# Shaping a nanobody against a carrier domain

The target is a carrier domain-containing protein from Mesobacillus zeae, possibly just one domain of it.

Target sequence: MDFDIPAGGLYLDTKLKDIDISVLKDVISSFSQDYKPRNDISMNDHLVDDLGIDSIALISLVISLEDHFHINITDDMMVPENFETVSSVSIMINTLLERLHG

Starting nanobody: QVQLVESGGGLVQAGGSLRLSCAASGNISRMYIMGWYRQTPGSQRELVATIWGWRSSTAGNTNYVDSVKGRFTISGDNAKNTVYLQMSSLKPEDTAVYYCNLVFLNRALRRPYDYWGQGTQVTVSS

Predicted starting complex, target first:
């Protein structure tokens, strides 16, 4: 029995609900200080303190996240807690994707 | 066009306090990150504190560099388009030119813009 197959049988792709963490890390990497490689980025890394993402890099990251994940990061989501760690960003993206598909 | 005007710098004794102000004029978006940076001669500009958007400063919308936590407070007044840096328990190592920075997203052009003030000198004597 394959628990990854959706119950309704309408979908052939079992990963519709999961964001690609490697894509997330690649996007974040491109805005990090000294271009830290994806493999050196942890989900618990702090965007500012560990990755050196300053204010202009963070706003550029917002644009890139919207493009790569096909989301709209609304003004109410633009708070420091949503951009604290790589994990925080992942959770925010999943929340926005659930709003789109719900 | 946005202009940033800093004020409030000056000479103060160690242990003293200063309040810096940064007033933004011109058309700004609803969403921005405003902050204070500081620089000494021969060094790179250092982030001090940021405040995000039009939210009140009591909503967890601020960040600080570790060296100023508990001593500096950033706050905003949306009605005046003004950000403040309350500096307390000042030390000689806080001596620097302090710059106000505003970063915002132009969603129509899909790119960030930043603006900088001219800087205000803070000098802390021992």

The site is largely helical, with hydrophobic I56, L58, I59, I63, P80 and F83, loop residues M78 and V79, and acidic E66, D67 and D75. Numbering is sequential along each chain, without an antibody scheme.

All structures and binding outcomes here are computed estimates, and none has been measured. Every mutation is in the binder, and each design is compared with the best so far, called the reference.

## 1. R111P

R111, in CDR3, only grazes target I63. Does R111P enhance binding?

No, predicted binding is greatly diminished, and no reliable pose emerges. Proline may restrict the backbone of this contact-rich loop.

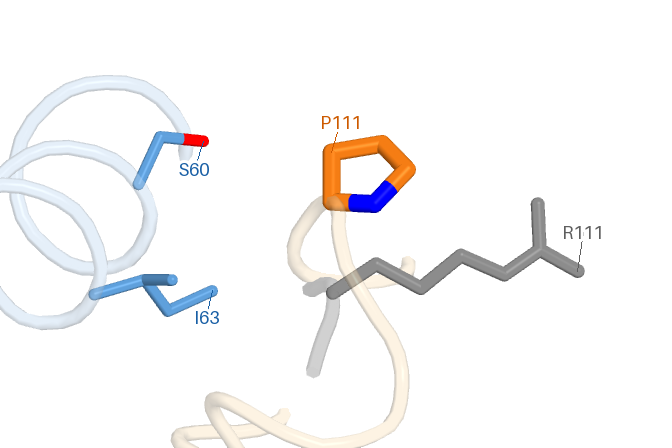
R111P overlaid on the earlier pose near target S60 and I63, with the old side chain gray, the new one orange and target residues blue. The close-ups each come from a single predicted structure, whose polar contacts are dashed; the discussion ignores those that don't recur across predictions.

## 2. M31L

M31, in CDR1, rests against target M78. Could M31L give a tighter hold?

No, the modelled hold stays similar, and the reference stands. Leucine, comparably hydrophobic, makes the same contact.

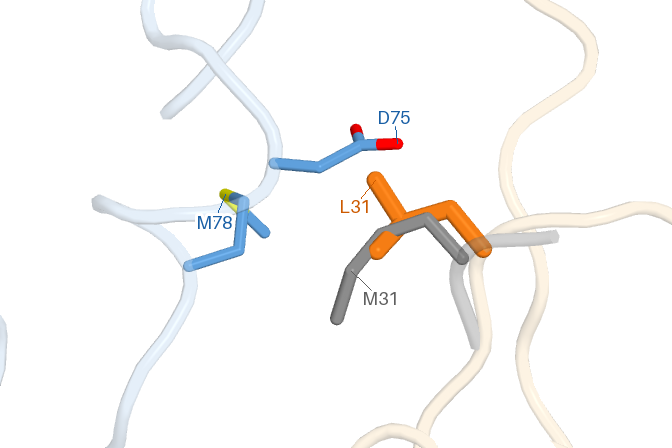
M31L near target D75 and M78.

## 3. R55H

The binder's R55, in CDR2, brushes target D75. Does R55H weaken or strengthen the grip?

It strengthens the predicted grip and becomes the reference. Histidine makes no lasting contact, but binder R110 gains a salt bridge to target E66, so the benefit may be indirect.

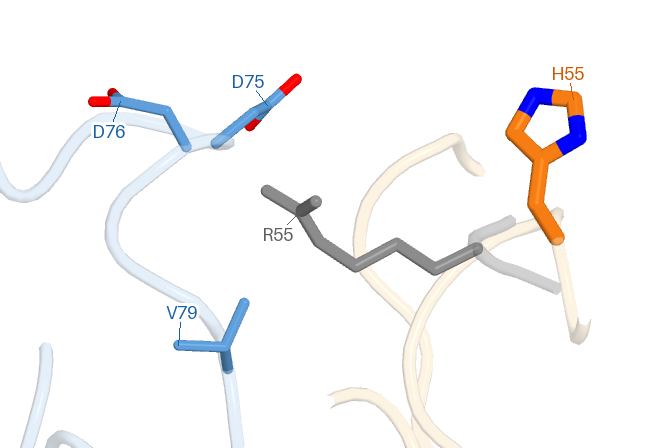
R55H near target D75, D76 and V79.

## 4. N101S

N101, in CDR3, lightly touches target S55. What is the net effect of N101S?

A net loss in computed binding. Serine has no stable contact. Binder R30 gains a salt bridge to target D75, but framework Y37 loses a hydrogen bond to target S55, and framework N63 leaves target P80. Asparagine may help seat the framework.

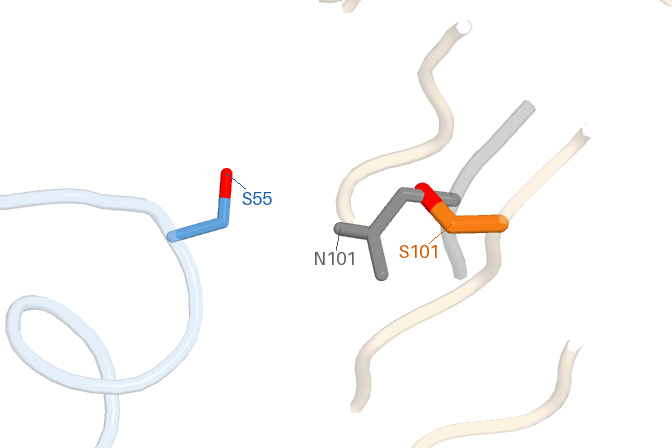
N101S near target S55.

## 5. R110I

R110, in CDR3, forms salt bridges with target E66 and D67. Is binding enhanced by R110I?

No, it is predicted to fall sharply, with no dependable pose. Isoleucine has no charge to offer these acids, which probably explains the loss.

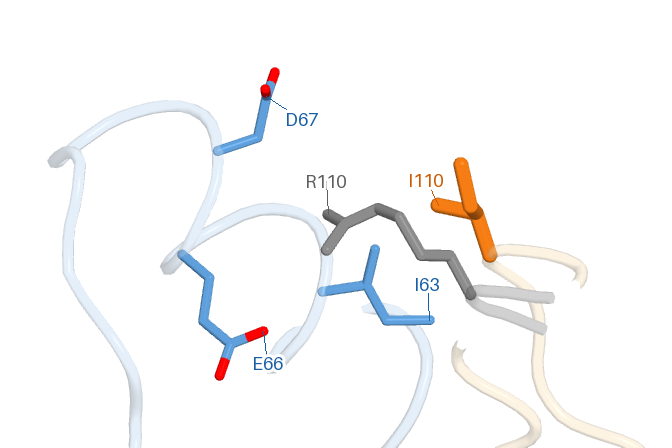
R110I near target I63, E66 and D67.

## 6. I33P

I33, in CDR1, lies against target S55 and I59. Could I33P tighten the hold?

No, the predicted hold is looser. Proline keeps those contacts, and CDR3 gains some, but binder Y37 loses its packing on target D54 and its hydrogen bonds to target S55. Proline may shift how the neighbouring strand sits.

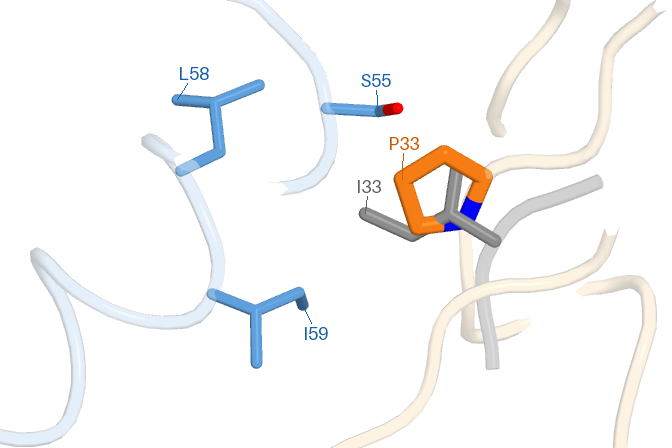
I33P near target S55, L58 and I59.

## 7. L109T

L109, in CDR3, has no consistent contact with the target. Does L109T strengthen or weaken the grip?

The modelled grip strengthens, and this design becomes the reference. Threonine stays clear of the target too, so contacts do not explain the gain.

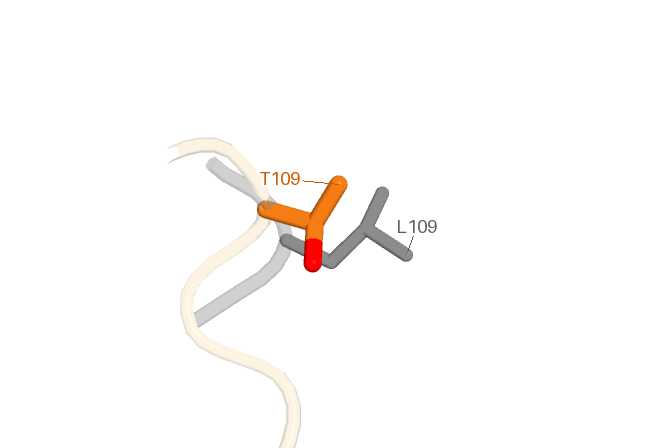
L109T, with no target residue close enough to draw.

## 8. W52R+F104R

W52, in CDR2, nestles against target L58, M78, V79, P80 and F83, while F104, in CDR3, skims I59. What does W52R+F104R do to binding overall?

It brings a large predicted loss, without a trustworthy pose. Putting a charge into tryptophan's hydrophobic patch is the likelier cause, though neither mutation is tried alone.

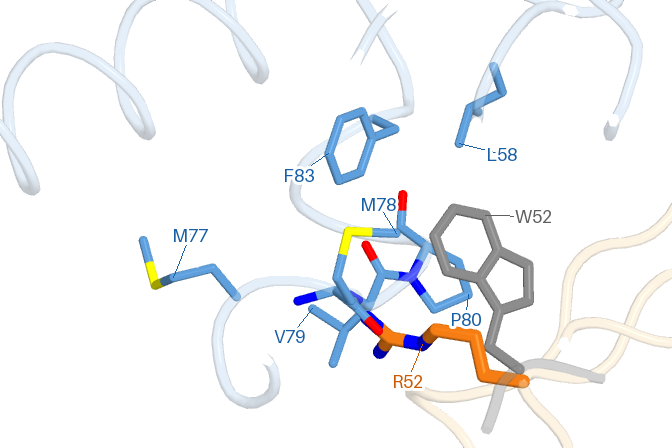
W52R overlaid on the earlier pose, near target L58, M78, V79, P80 and F83.

## 9. M31S+R111E

M31 packs against target M78, and R111 now has no steady partner. Is binding enhanced by M31S+R111E?

Yes, predicted binding is enhanced, and both mutations enter the reference. Neither new residue keeps a target contact. Binder Y32 gains packing on target I59, and P112 on target S60, while binder R107 lets go of target E66 and I73. The loops may settle differently, but the credit cannot be divided.

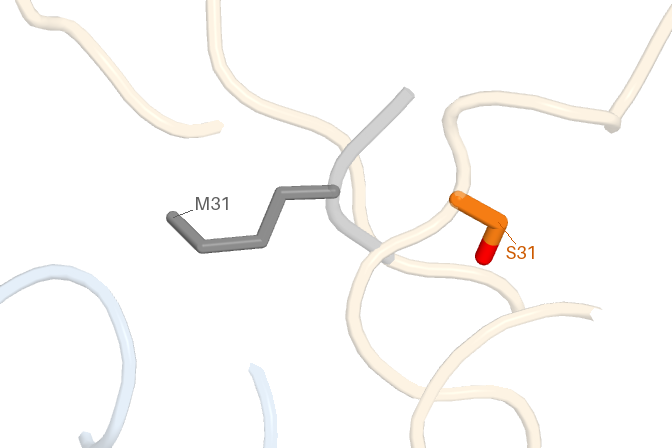
M31S, with the old binder overlaid on the new pose and no target residue close enough to draw.

## 10. W54F

The binder's W54, in CDR2, makes no lasting target contact. Could W54F give a tighter hold?

No, the computed hold loosens. Phenylalanine makes no contact either, while binder Y32 gains a hydrogen bond to target D75 and R107 regains its partners. These contacts leave the loss unexplained.

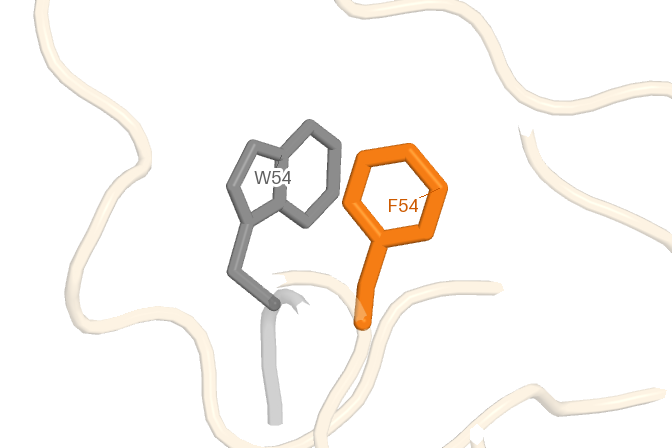
W54F, with no target residue within drawing range.

## 11. I33E

Return to I33, packed against target S55 and I59. Does I33E weaken or strengthen the grip?

It greatly weakens the predicted grip, and no convincing pose remains. Burying a carboxylate against this largely nonpolar surface is probably costly.

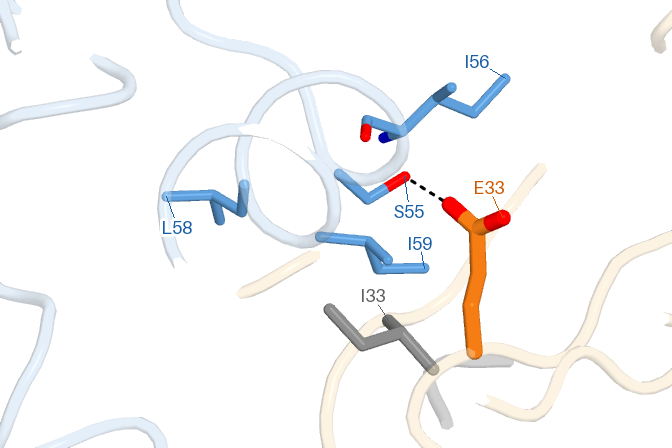
I33E near target S55, I56, L58 and I59.

## 12. L105Q

L105, in CDR3, spans target I59 and I63. What is the net effect of L105Q?

A large loss in modelled binding. Glutamine keeps I63 but loses I59, as does binder Y32, and a new hydrogen bond from binder S31 to target D75 does not compensate. A polar amide seems poorly suited to covering these isoleucines.

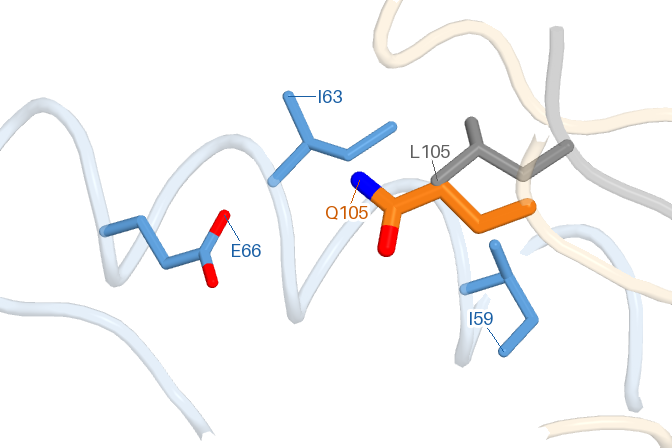
L105Q near target I59, I63 and E66.

## 13. I33F+H55S

I33 touches target S55 and I59, whereas binder H55 has no regular partner. Does I33F+H55S enhance binding?

No, predicted binding is much diminished. Serine makes no steady contact, and phenylalanine additionally reaches target L58. Binder R107 regains its partners, but Y37 loses target D54 and S55. The bulky ring may displace the framework, although H55S could contribute.

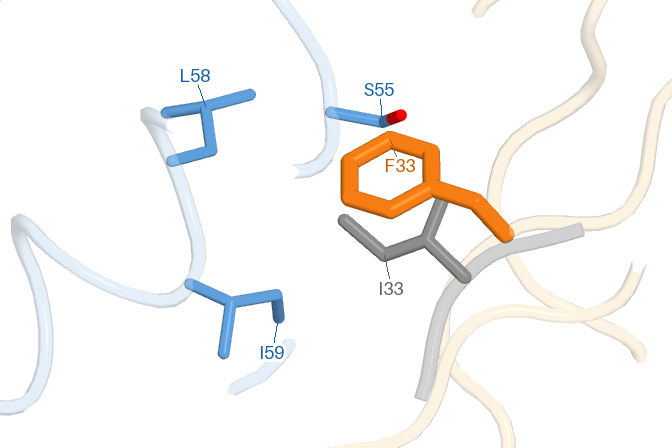
I33F near target S55, L58 and I59.

## 14. I33K+R110L

I33 meets target S55 and I59, while R110 lies against target I63 and pairs with E66 and D67. Could I33K+R110L tighten the hold?

No, the expected hold is far looser, and no credible pose is found. Either mutation could suffice, since one puts charge on a nonpolar surface and the other removes salt bridges.

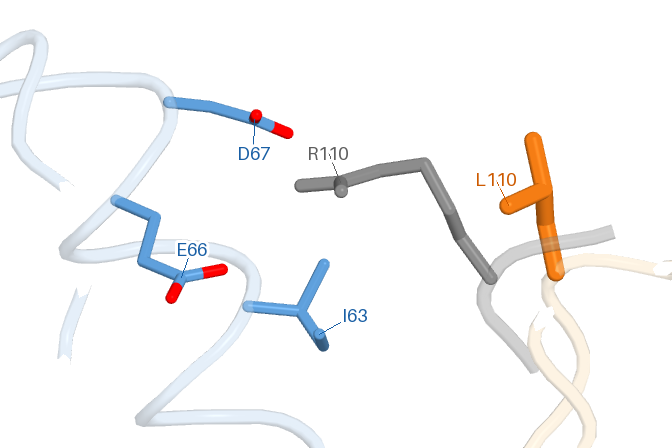
R110L overlaid on the earlier pose, near target I63, E66 and D67.

## 15. M34V+P112A

M34, in CDR1, has no stable target contact, while P112, in CDR3, sits against target I56, I59 and S60. Does M34V+P112A strengthen or weaken the grip?

It strengthens the predicted grip, giving a new reference. Valine stays off the target, and alanine touches only I59. Binder R107 recovers target E66 and the I73 backbone, and R110 adds a hydrogen bond to the target's I63 backbone. Losing proline may let CDR3 adjust, but M34V could matter too.

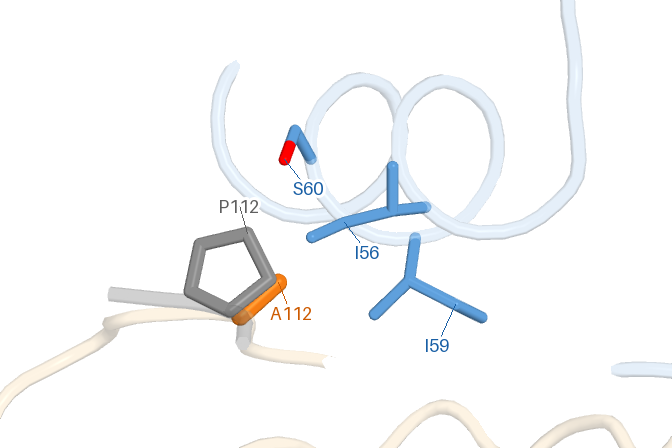
P112A near target I56, I59 and S60.

## 16. R110F

R110 now engages target I63, E66 and D67. What is the net effect of R110F?

A large computed loss, with no reliable pose. Like isoleucine and leucine, phenylalanine cannot pair with the acids, suggesting that packing alone is insufficient here.

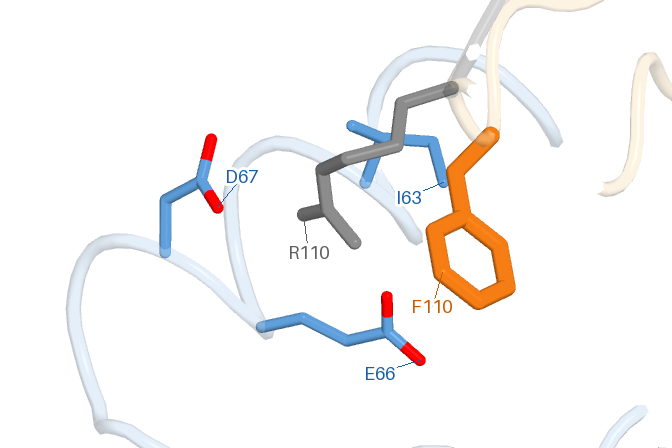
R110F overlaid on the earlier pose, near target I63, E66 and D67.

## 17. W54F+D114A

W54 still lacks a steady contact, and D114, in CDR3, leans on target I56. Is binding enhanced by W54F+D114A?

No, predicted binding is diminished. Alanine retains I56 and phenylalanine stays off the target, so contacts offer no explanation. W54F fared worse alone earlier and may account for this.

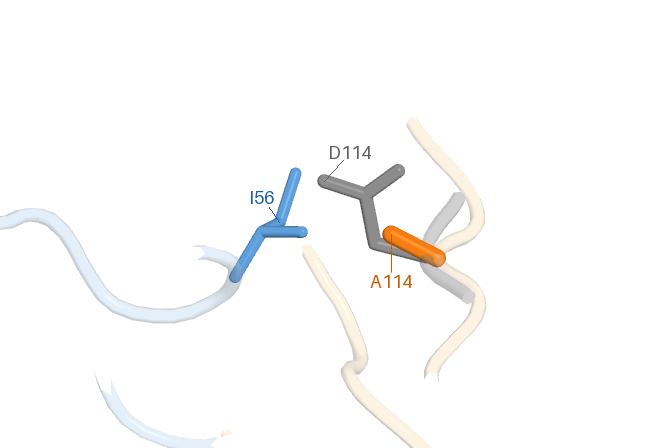
D114A near target I56.

## What this target wants

The best design is the fifteenth, carrying M31S, M34V, R55H, L109T, R111E and P112A. Its modelled interface is confident, and its predicted binding is far better than at the start.

Final sequence: QVQLVESGGGLVQAGGSLRLSCAASGNISRSYIVGWYRQTPGSQRELVATIWGWHSSTAGNTNYVDSVKGRFTISGDNAKNTVYLQMSSLKPEDTAVYYCNLVFLNRATREAYDYWGQGTQVTVSS

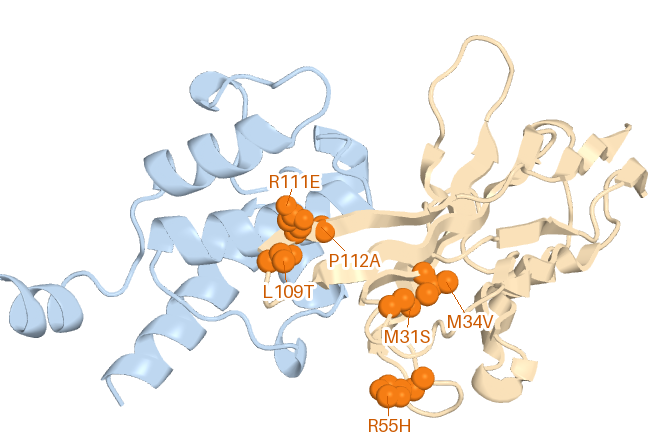
The final complex, with the target pale blue, the binder pale orange and side chains that differ from the start as orange spheres.

The predictions favor a hydrophobic centre with positive charge at its edge. On the binder, they favor isoleucine at 33 and leucine at 105 over target I59, alongside V103, and probably tryptophan at 52 against the patch around target M78 and P80. Arginine at 110 suits target E66 and D67. Binder R107 also pairs with nearby acids, though its contacts do not track the outcomes.

Framework Y37 appears worth preserving, since every design recorded as losing its hydrogen bonding to target S55 fares worse. The gains come from peripheral positions, sometimes with fewer contacts at the mutated residue.

The predictions argue against charge in the hydrophobic centre, a polar amide at 105, hydrophobic replacements at 110, and proline at 33 or 111. They also favor keeping binder W54 and N101, although these make little or no direct contact.